Target: bacterioferritin from Bacteroidota.

Target sequence: MKGYEDLINVLNSILADELNAINQYLVHSEMCENWGYAQLYLAIHGQAMDEMHHSDWLMERNNFIERAPKVSKLIPVTTLKSIAEIIAEDIDVNINAVNSYNNTIKLANEIYDQVTDELLAIIAKTDEDYEAWNQIQSSQLKQINKENYMMNQALN

Starting binder sequence: PPPSFYDVFFPLFKAFFRGKKSGNSKDALKEYVKNIDNVELKEALADFIDDDDVDGLSPSEFFVDGFILFMSLKYKEKRRRR

The predicted pose of the binder on its target:
């Protein structure tokens, strides 16, 4: 069925985007750990772990629709950047992911795939929560003395 | 209980990332793999890291290749339940 084929193709594209997001969070979390910012490390690493769970669910769902997932090469993540740049890039990932999930939910609805609809809604909510957290970090970096913000992030 | 993907892959990726910065990624990966109890997983990961190209991978490329390997092992395990 054409609508089902379209959904499978979009789920594979979303899975590729999820893998790019996970890779970005992993690299950013290791950068924060190398700088000694334990709290930023724990938060961003936790985001990476949650996105890995989401990818596992998407892989399982897509295979259940009887299509092997396709994965393309990831976009490289640079390491010459600041904390502010890390947060801004993670916000962009969150926003793009939420938009992609909402569009894909429309496709699942059109073919009455309620299981996929509900799965994507749970994942989208999680990405909205990550965006909210990252927006708070961005705001605090602008409003709080940078030394005090970074000192709080180094506390274990 | 069998180890989850996250229990295996995150330490492997961390070992690669830190080894990449120090220039000894293969040695760090081999040390991690030596301590894996699951024989099938240990052999698959040993083959994966013994590839001549692994030191040339970016962290992003290493992540994708490792994830694909792990998911293929997970799907192979499902098939054996027939």
């Amino acid at each position: 069925m054409k609508g089902y084929e379209d959904l499978i193709n979009v789920l594979n594209s979303i899975l590729a985007d999820e893998l790019n997001a996970i890779n970005q969070y992993l690299v950013h979390s290791e950068m924060c750990e190398n700088w000694g910012y334990a709290q930023l490390y724990l938060a961003i690493h936790g985001q990476a772990m949650d996105e890995m769970h989401h990818s596992d669910w998407l892989m399982e769902r897509n295979n259940f629709i009887e299509r092997a997932p396709k994965v393309s090469k990831l976009i490289p993540v640079t390491t010459l950047k600041s904390i502010a740049e890390i947060i801004a890039e993670d916000i962009d990932v969150n926003i793009n992911a939420v938009n992609s999930y909402n569009n894909t939910i429309k496709l699942a609805n059109e073919i009455y795939d309620q299981v996929t609809d509900e799965l994507l809604a749970i994942i989208a909510k999680t990405d909205e929560d990550y965006e909210a957290w990252n927006q708070i970090q961005s705001s605090q970096l602008k409003q709080i003395n940078k030394e005090n913000y970074m000192m709080n992030q180094a506390l274990n | 209980p069998p180890p989850s993907f996250y229990d295996v892959f995150f330490p492997l990726f961390k070992a690669f990332f830190r080894g990449k910065k120090s220039g000894n990624s293969k040695d760090a990966l081999k040390e991690y793999v030596k301590n894996i109890d699951n024989v099938e997983l240990k052999e698959a990961l040993a083959d994966f890291i013994d590839d001549d190209d692994v030191d040339g991978l970016s962290p992003s490329e290493f992540f994708v290749d490792g994830f694909i390997l792990f998911m293929s092992l997970k799907y192979k395990e499902k098939r054996r339940r027939r």

All structures and binding outcomes here are predicted from modeled target–binder complexes, not measured.

## Design 1: F13L and K74Y

In the starting binder, Phe13 rests against target Leu26, and Lys74 forms a salt bridge with target Asp56. The F13L/K74Y variant is predicted to be the weaker binder, so the start remains the incumbent. No reliable complex emerges. A smaller hydrophobic side chain or the loss of a positive charge could be responsible.

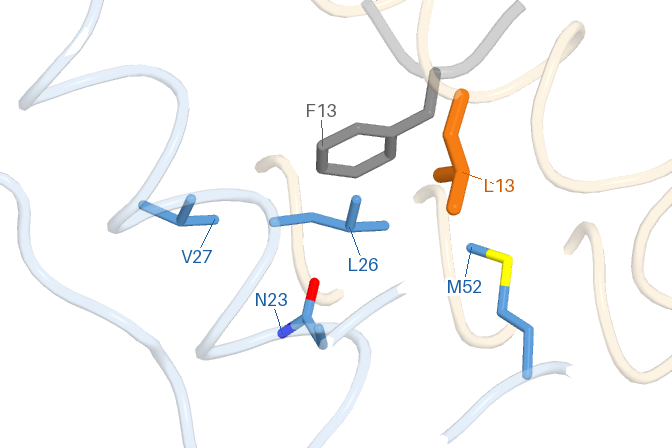
F13L near target Asn23, Leu26, Val27 and Met52, with the old side chain gray, the new one orange and target residues blue. In every panel, a dashed line is a polar contact in that particular model; the text counts only contacts that most of the models share.

## Design 2: F10K and K74I

Binder Phe10 sits among target Leu26, His45, Ala48, Met49 and Met52, while Lys74 pairs with target Asp56. These replacements are expected to give a looser complex than the incumbent and are dropped. The binding mode is uncertain. Lysine would bring a charge into a largely nonpolar site, and isoleucine cannot form the salt bridge, so both may contribute.

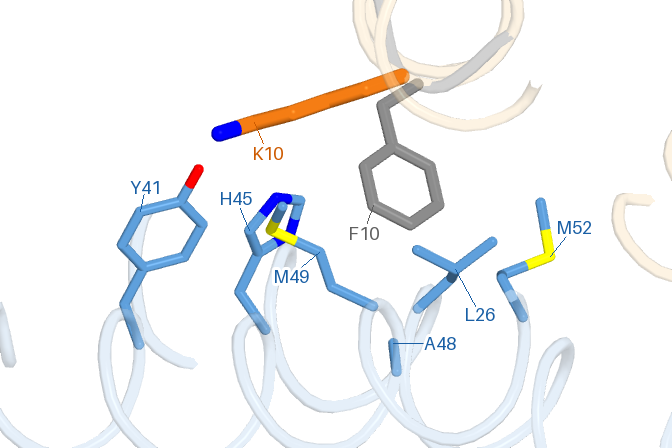
F10K laid onto the earlier design's pose, with target Leu26, Tyr41, His45, Ala48, Met49 and Met52.

## Design 3: V64T and K78M

Binder Val64 touches Leu74 in a target loop, and Lys78 pairs with target Glu60. The V64T/K78M variant is predicted to bind about as well as the incumbent, which stays. Thr64 meets target Val71, and Met78 lies against target Glu60 and Ile65. Binder Lys74 picks up a salt bridge to Glu60, which may offset the lost one.

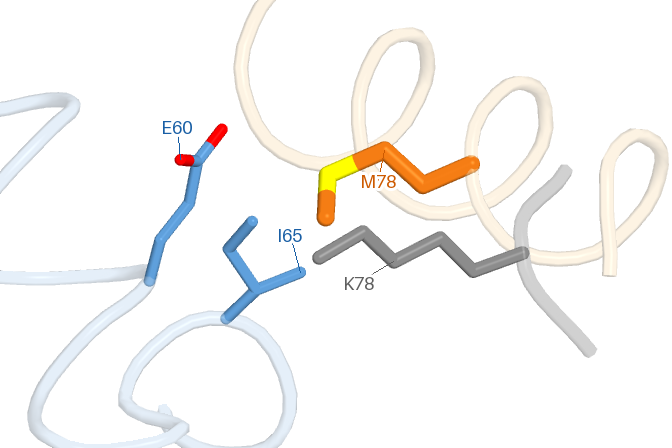
K78M beside target Glu60 and Ile65.

## Design 4: Y6F and M71R

Binder Tyr6 contacts target Met52 and His53 and hydrogen-bonds to the Met52 backbone. Binder Met71 touches target Met59. The predicted effect of Y6F/M71R is to reduce binding, and the incumbent stands. Without a dependable complex, the loss of the hydroxyl cannot be separated from the arrival of a charge beside a methionine.

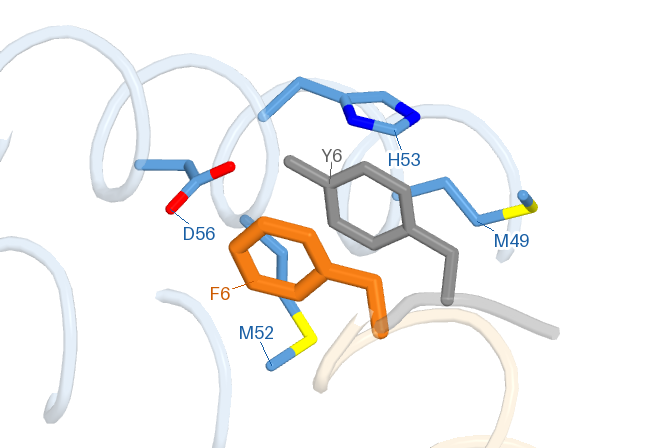
Y6F near target Met49, Met52, His53 and Asp56.

## Design 5: Y6F and F13G

Y6F again removes the hydroxyl that bonds to target Met52, while F13G deletes the ring touching target Leu26. Predicted binding is flat, leaving the incumbent in place. Phe6 contacts target Met49, Met52 and His53, and Gly13 makes no lasting contact. The binder shifts: its Phe10 leaves target Leu26 and Met52, while its Val64 gains target Leu19 and Asn23. Gains and losses may cancel. The tolerance of Y6F here casts suspicion on M71R in design 4.

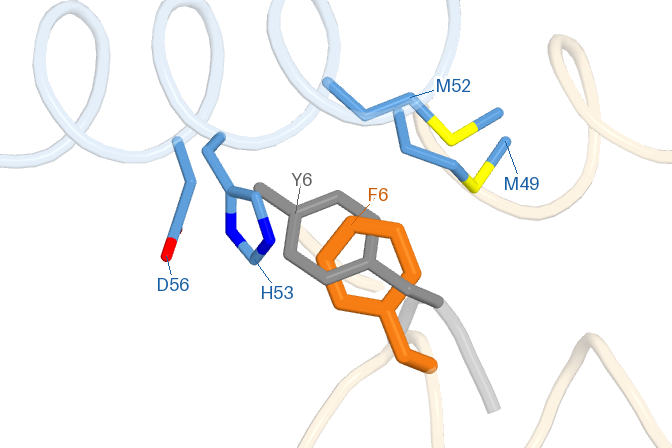
Y6F with target Met49, Met52, His53 and Asp56.

## Design 6: Y6F and P11N

The replacement of binder Tyr6, beside target Met52 and His53, now accompanies that of Pro11, which has no stable target contact. Introducing Y6F/P11N is predicted to raise binding greatly, and this variant becomes the incumbent.

Phe6 spreads across target Met49, Met52, His53 and Asp56. Binder Phe10 gains target Ile22, while binder Phe5 leaves target Met52. Asn11 also lacks a stable contact, so its effect is probably indirect. Proline cannot donate a backbone hydrogen bond, and removing it may let the first helix seat its aromatic rings better. Y6F brings no gain in its other pairings, which hints at a role for P11N, but neither is tested alone.

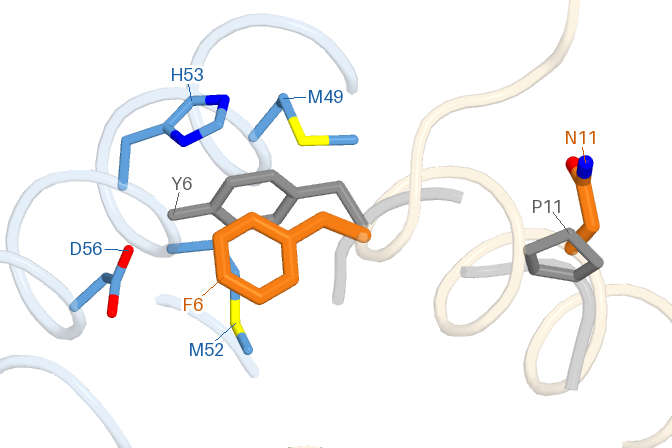
Y6F and P11N, shown with target Met49, Met52, His53 and Asp56.

## Design 7: K14N and Y75N

Binder Lys14 forms salt bridges with target Glu30 and Glu33 and a hydrogen bond with target Tyr41. Binder Tyr75 only grazes target Asp56, Met59 and Glu60. Built from the new incumbent, the K14N/Y75N variant is predicted to be much the weaker binder and is discarded. No trustworthy complex is obtained. Short, neutral asparagine is unlikely to sustain the Lys14 network, although Y75N may also matter.

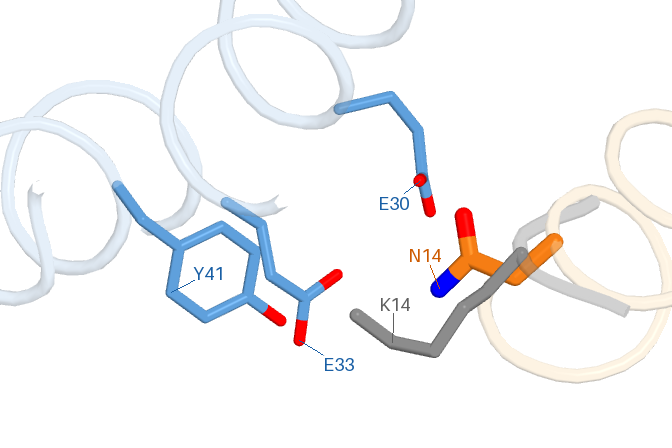
K14N near target Glu30, Glu33 and Tyr41.

## Design 8: F63M and V64S

Binder Phe63 covers target Leu19, Ile22, Asn23 and Leu26, and Val64 touches target Val71 and Leu74. This variant is predicted to bind more loosely than the incumbent and is not kept. Met63 retains the ring's partners and adds target Leu74, whereas Ser64 loses target Val71. Flexible methionine may fill the site less snugly, and serine offers the loop little nonpolar surface.

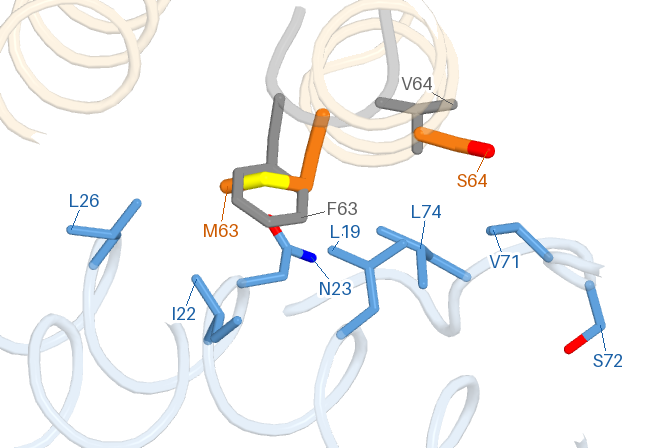
F63M and V64S with target Leu19, Ile22, Asn23, Leu26, Val71, Ser72 and Leu74.

## Design 9: F6Q and S60N

Binder Phe6 lies across target Met49, Met52, His53 and Asp56, and Ser60 hydrogen-bonds to target Asn23. The F6Q/S60N variant is expected to bind far worse, so the incumbent holds. Gln6 keeps target Met52 and hydrogen-bonds to Asp56 but gives up Met49 and His53. Asn60 preserves the bond to target Asn23 and reaches Pro76. Binder Lys14 also loses its salt bridge to target Glu30. The added polar contact seems a poor exchange for aromatic packing.

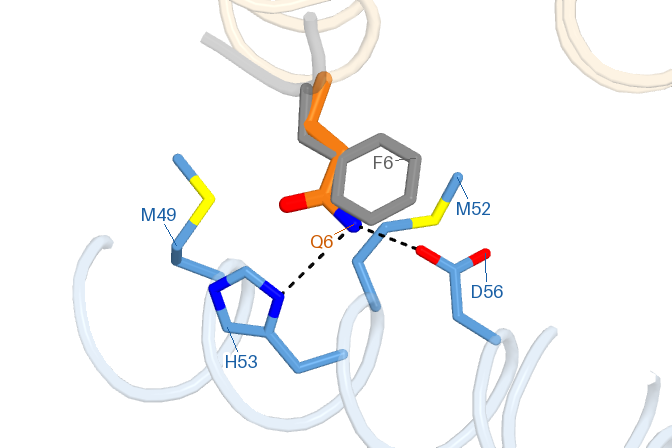
F6Q beside target Met49, Met52, His53 and Asp56.

## Design 10: F63L and F67Y

Binder Phe63 contacts target Leu19, Ile22, Asn23 and Leu26, while Phe67 contacts target Leu19, Met52 and Met59. In the prediction, F63L/F67Y reduces binding sharply, and both replacements are dropped. Leu63 reaches only target Ile22 and Asn23. Tyr67 loses target Met59, adds Pro69 and hydrogen-bonds to Ser55. That bond apparently does not repay the lost hydrophobic contact.

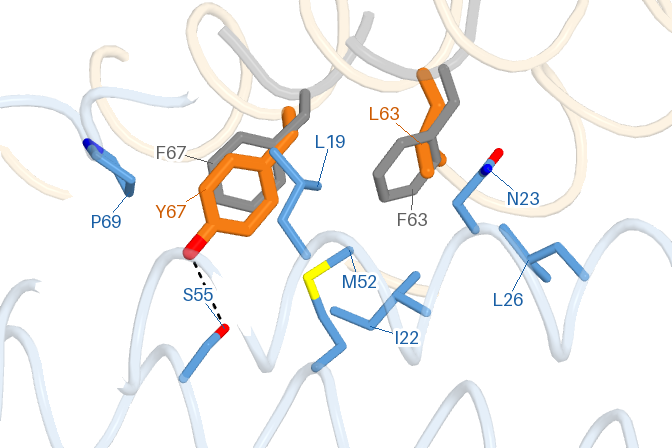
F67Y and F63L among target Leu19, Ile22, Asn23, Leu26, Met52, Ser55 and Pro69.

## Design 11: F63L and K74R

F63L again removes the ring from the patch around target Ile22 and Leu26, and K74R replaces the partner of target Asp56. Computed binding is far down, and the incumbent is unchanged. Arg74 keeps the salt bridge, but Leu63 touches only target Leu19 and Asn23. Both Leu63 variants lose target Leu26, suggesting that leucine is too short for this site.

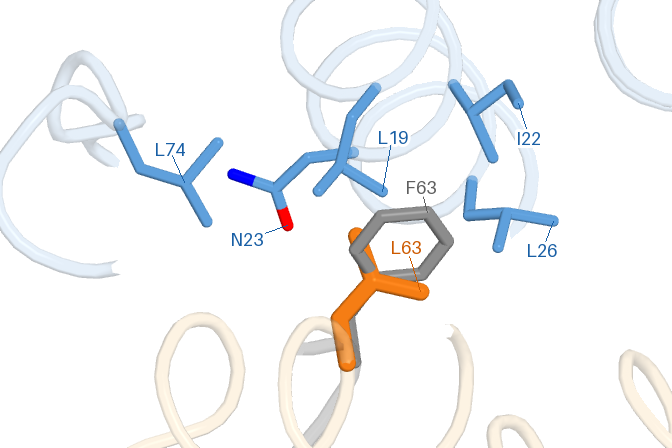
F63L with target Leu19, Ile22, Asn23, Leu26 and Leu74.

## Design 12: F10Y and F13H

Binder Phe10 is surrounded by target Ile22, Leu26, His45, Ala48, Met49 and Met52, and Phe13 touches target Leu26 and Glu30. Introducing F10Y/F13H is expected to lower binding greatly, so neither is carried forward. The complex is too uncertain to assign contacts. Both rings become more polar beside target Leu26, which may make them costlier to bury.

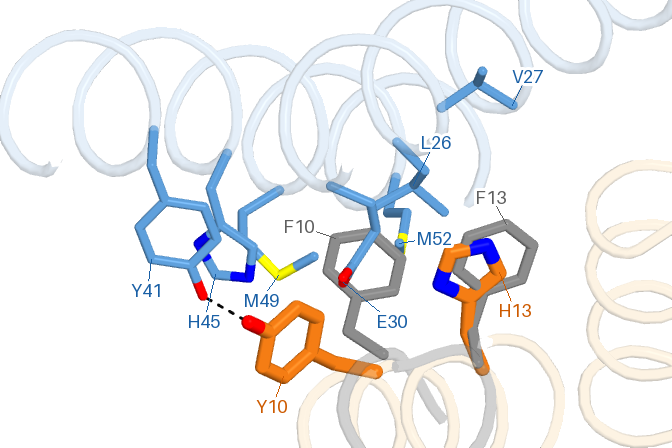
F10Y and F13H near target Leu26, Val27, Glu30, Tyr41, His45, Met49 and Met52.

## Design 13: D7E and V64L

Binder Asp7 just brushes target Met49, and Val64 meets target Val71 and Leu74. The D7E/V64L variant is predicted to be the stronger binder and becomes the incumbent. Glu7 now rests on target Met49, and Leu64 extends along the target loop from Val71 through Leu74. Binder Arg18 gains a salt bridge to target Glu30, while binder Ser60 loses its bond to target Asn23. Each replacement adds a carbon, and the extra reach plausibly improves packing, though their shares are unresolved.

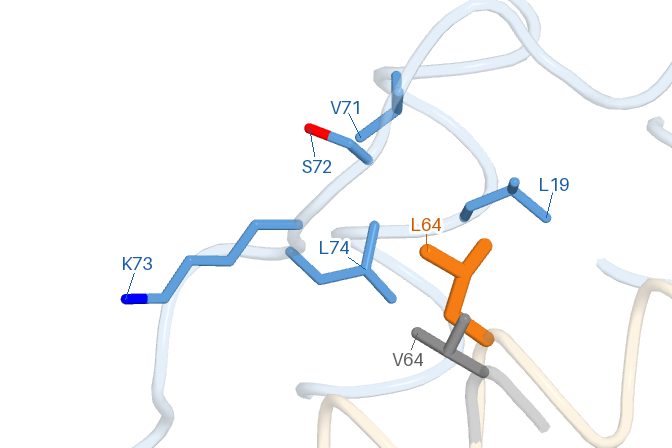
V64L with target Leu19, Val71, Ser72, Lys73 and Leu74.

## Design 14: F10Y and I49V

Binder Phe10 occupies the pocket lined by target Ile22, Leu26, Ala48 and Met52, whereas Ile49, in the third helix, has no persistent target contact. This variant is predicted to bind far more loosely than the new incumbent and is set aside. Tyr10 hydrogen-bonds to target Ser29 and His45 but leaves Ile22, Ala48 and Met52. Val49 remains out of contact. The hydroxyl appears to draw the ring from its nonpolar seat, though I49V could affect the fold.

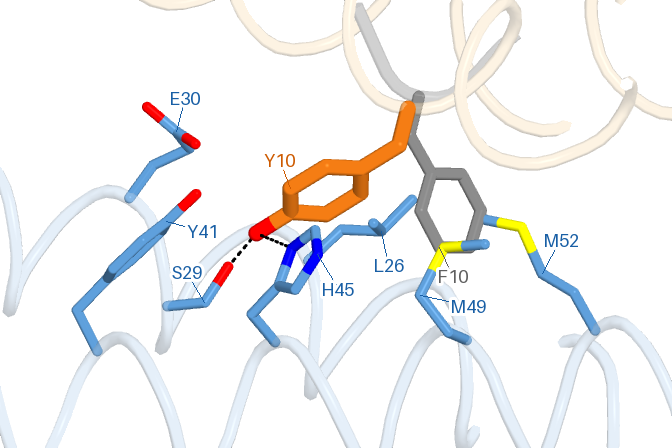
F10Y among target Leu26, Ser29, Glu30, Tyr41, His45, Met49 and Met52.

## Design 15: F10Y and Y75R

The same replacement of binder Phe10 in its pocket joins that of Tyr75, which touches target Ile65. The variant is computed to bind far worse, and the incumbent remains. Arg75 keeps target Ile65, adds Met59, and forms a salt bridge and backbone hydrogen bond with Asp56. Tyr10 again bonds to target Ser29 and abandons Ile22, Ala48 and Met52, making it the likelier cause.

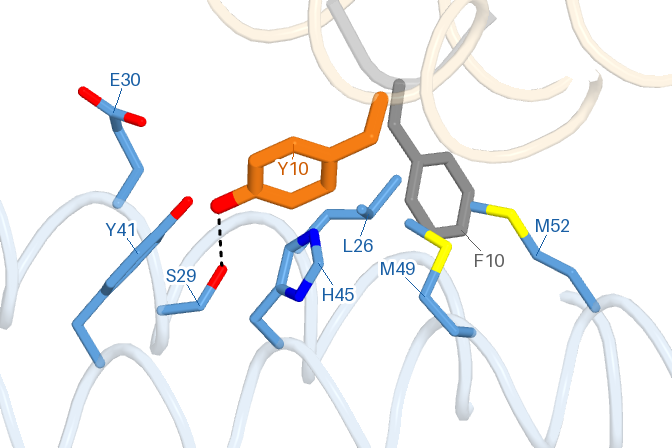
F10Y with target Leu26, Ser29, Glu30, Tyr41, His45, Met49 and Met52.

## Design 16: F17R and M71L

Binder Phe17 covers target Val27 and Glu30, and Met71 touches target Asp56 and Met59. The modeled effect of F17R/M71L is a large reduction in binding, and the pair is dropped. Arg17 forms a salt bridge with target Glu30, but binder Arg18 loses its own, and target Val27 loses both binder residues 13 and 17. Leu71 keeps only target Met59. Nonpolar contact thus seems to be surrendered for no net gain in charge pairing.

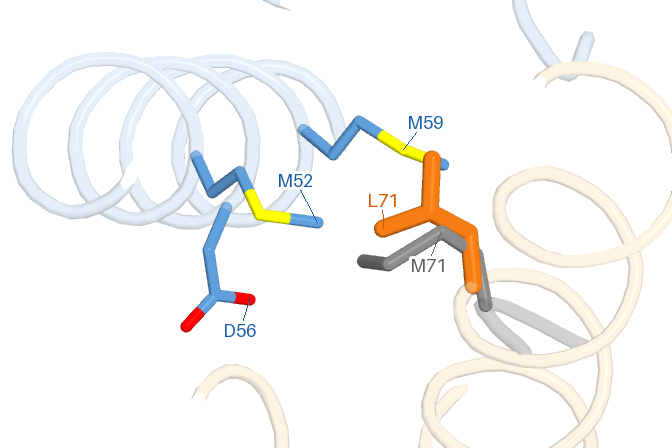
M71L beside target Met52, Asp56 and Met59.

## Design 17: F10Y and M71L

These replacements alter binder Phe10, in the pocket beside target Leu26, and Met71, against target Asp56 and Met59. Predicted binding is far down, so the incumbent stays. Leu71 keeps both partners. Tyr10 hydrogen-bonds to target Ser29 and Glu30 and once more loses Ile22, Ala48 and Met52. Every Tyr10 variant fares much worse regardless of its companion replacement, which implicates the hydroxyl, although M71L is not cleared.

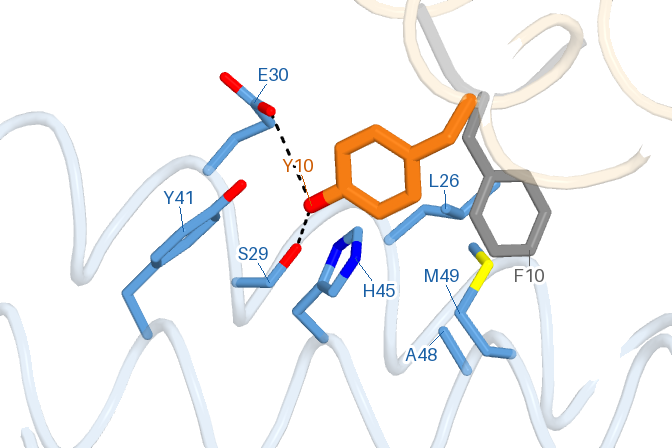
F10Y near target Leu26, Ser29, Glu30, Tyr41, His45, Ala48 and Met49.

## Sequence and interface preferences

The best overall is design 13, carrying Y6F, D7E, P11N and V64L. It is predicted to bind far better than the start, with a confidently modeled interface.

Final binder sequence: PPPSFFEVFFNLFKAFFRGKKSGNSKDALKEYVKNIDNVELKEALADFIDDDDVDGLSPSEFFLDGFILFMSLKYKEKRRRR

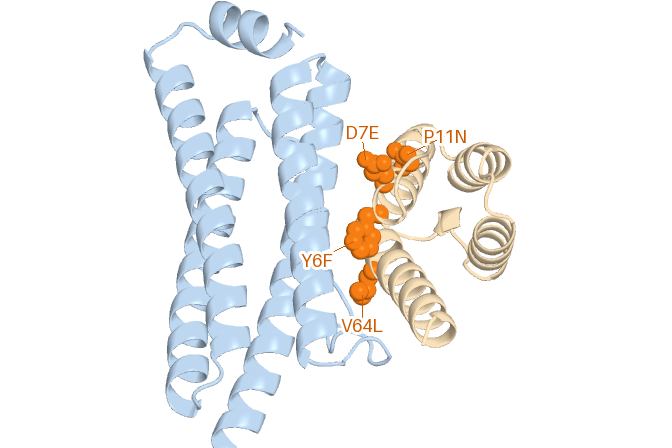
The whole final complex, with the target pale blue, the binder pale orange and side chains that differ from the start as orange spheres.

The predictions favor a hydrophobic center supplied by the binder's first and fourth helices. Phenylalanine suits binder position 10, between target Ile22, Leu26, Ala48 and Met52, and position 63, over target Leu19, Ile22 and Leu26. Binder Phe6, Phe17 and Phe67 extend this surface toward target Met49, Val27 and Met59, respectively, and Met71 also rests on Met59. Leucine at binder position 64 appears to suit the target's Val71–Leu74 loop. The favored first helix has Glu7 against target Met49 and asparagine in place of Pro11.

Around this center, the predictions favor long, positive side chains: binder Lys14 and Arg18 for target Glu30 and Glu33, and binder Lys74 for target Asp56. Binder Lys78 appears more negotiable. With the caveat that all replacements come in pairs, the predictions disfavor tyrosine or lysine at binder position 10, smaller side chains at 63, and trading nonpolar packing for extra hydrogen bonds or salt bridges.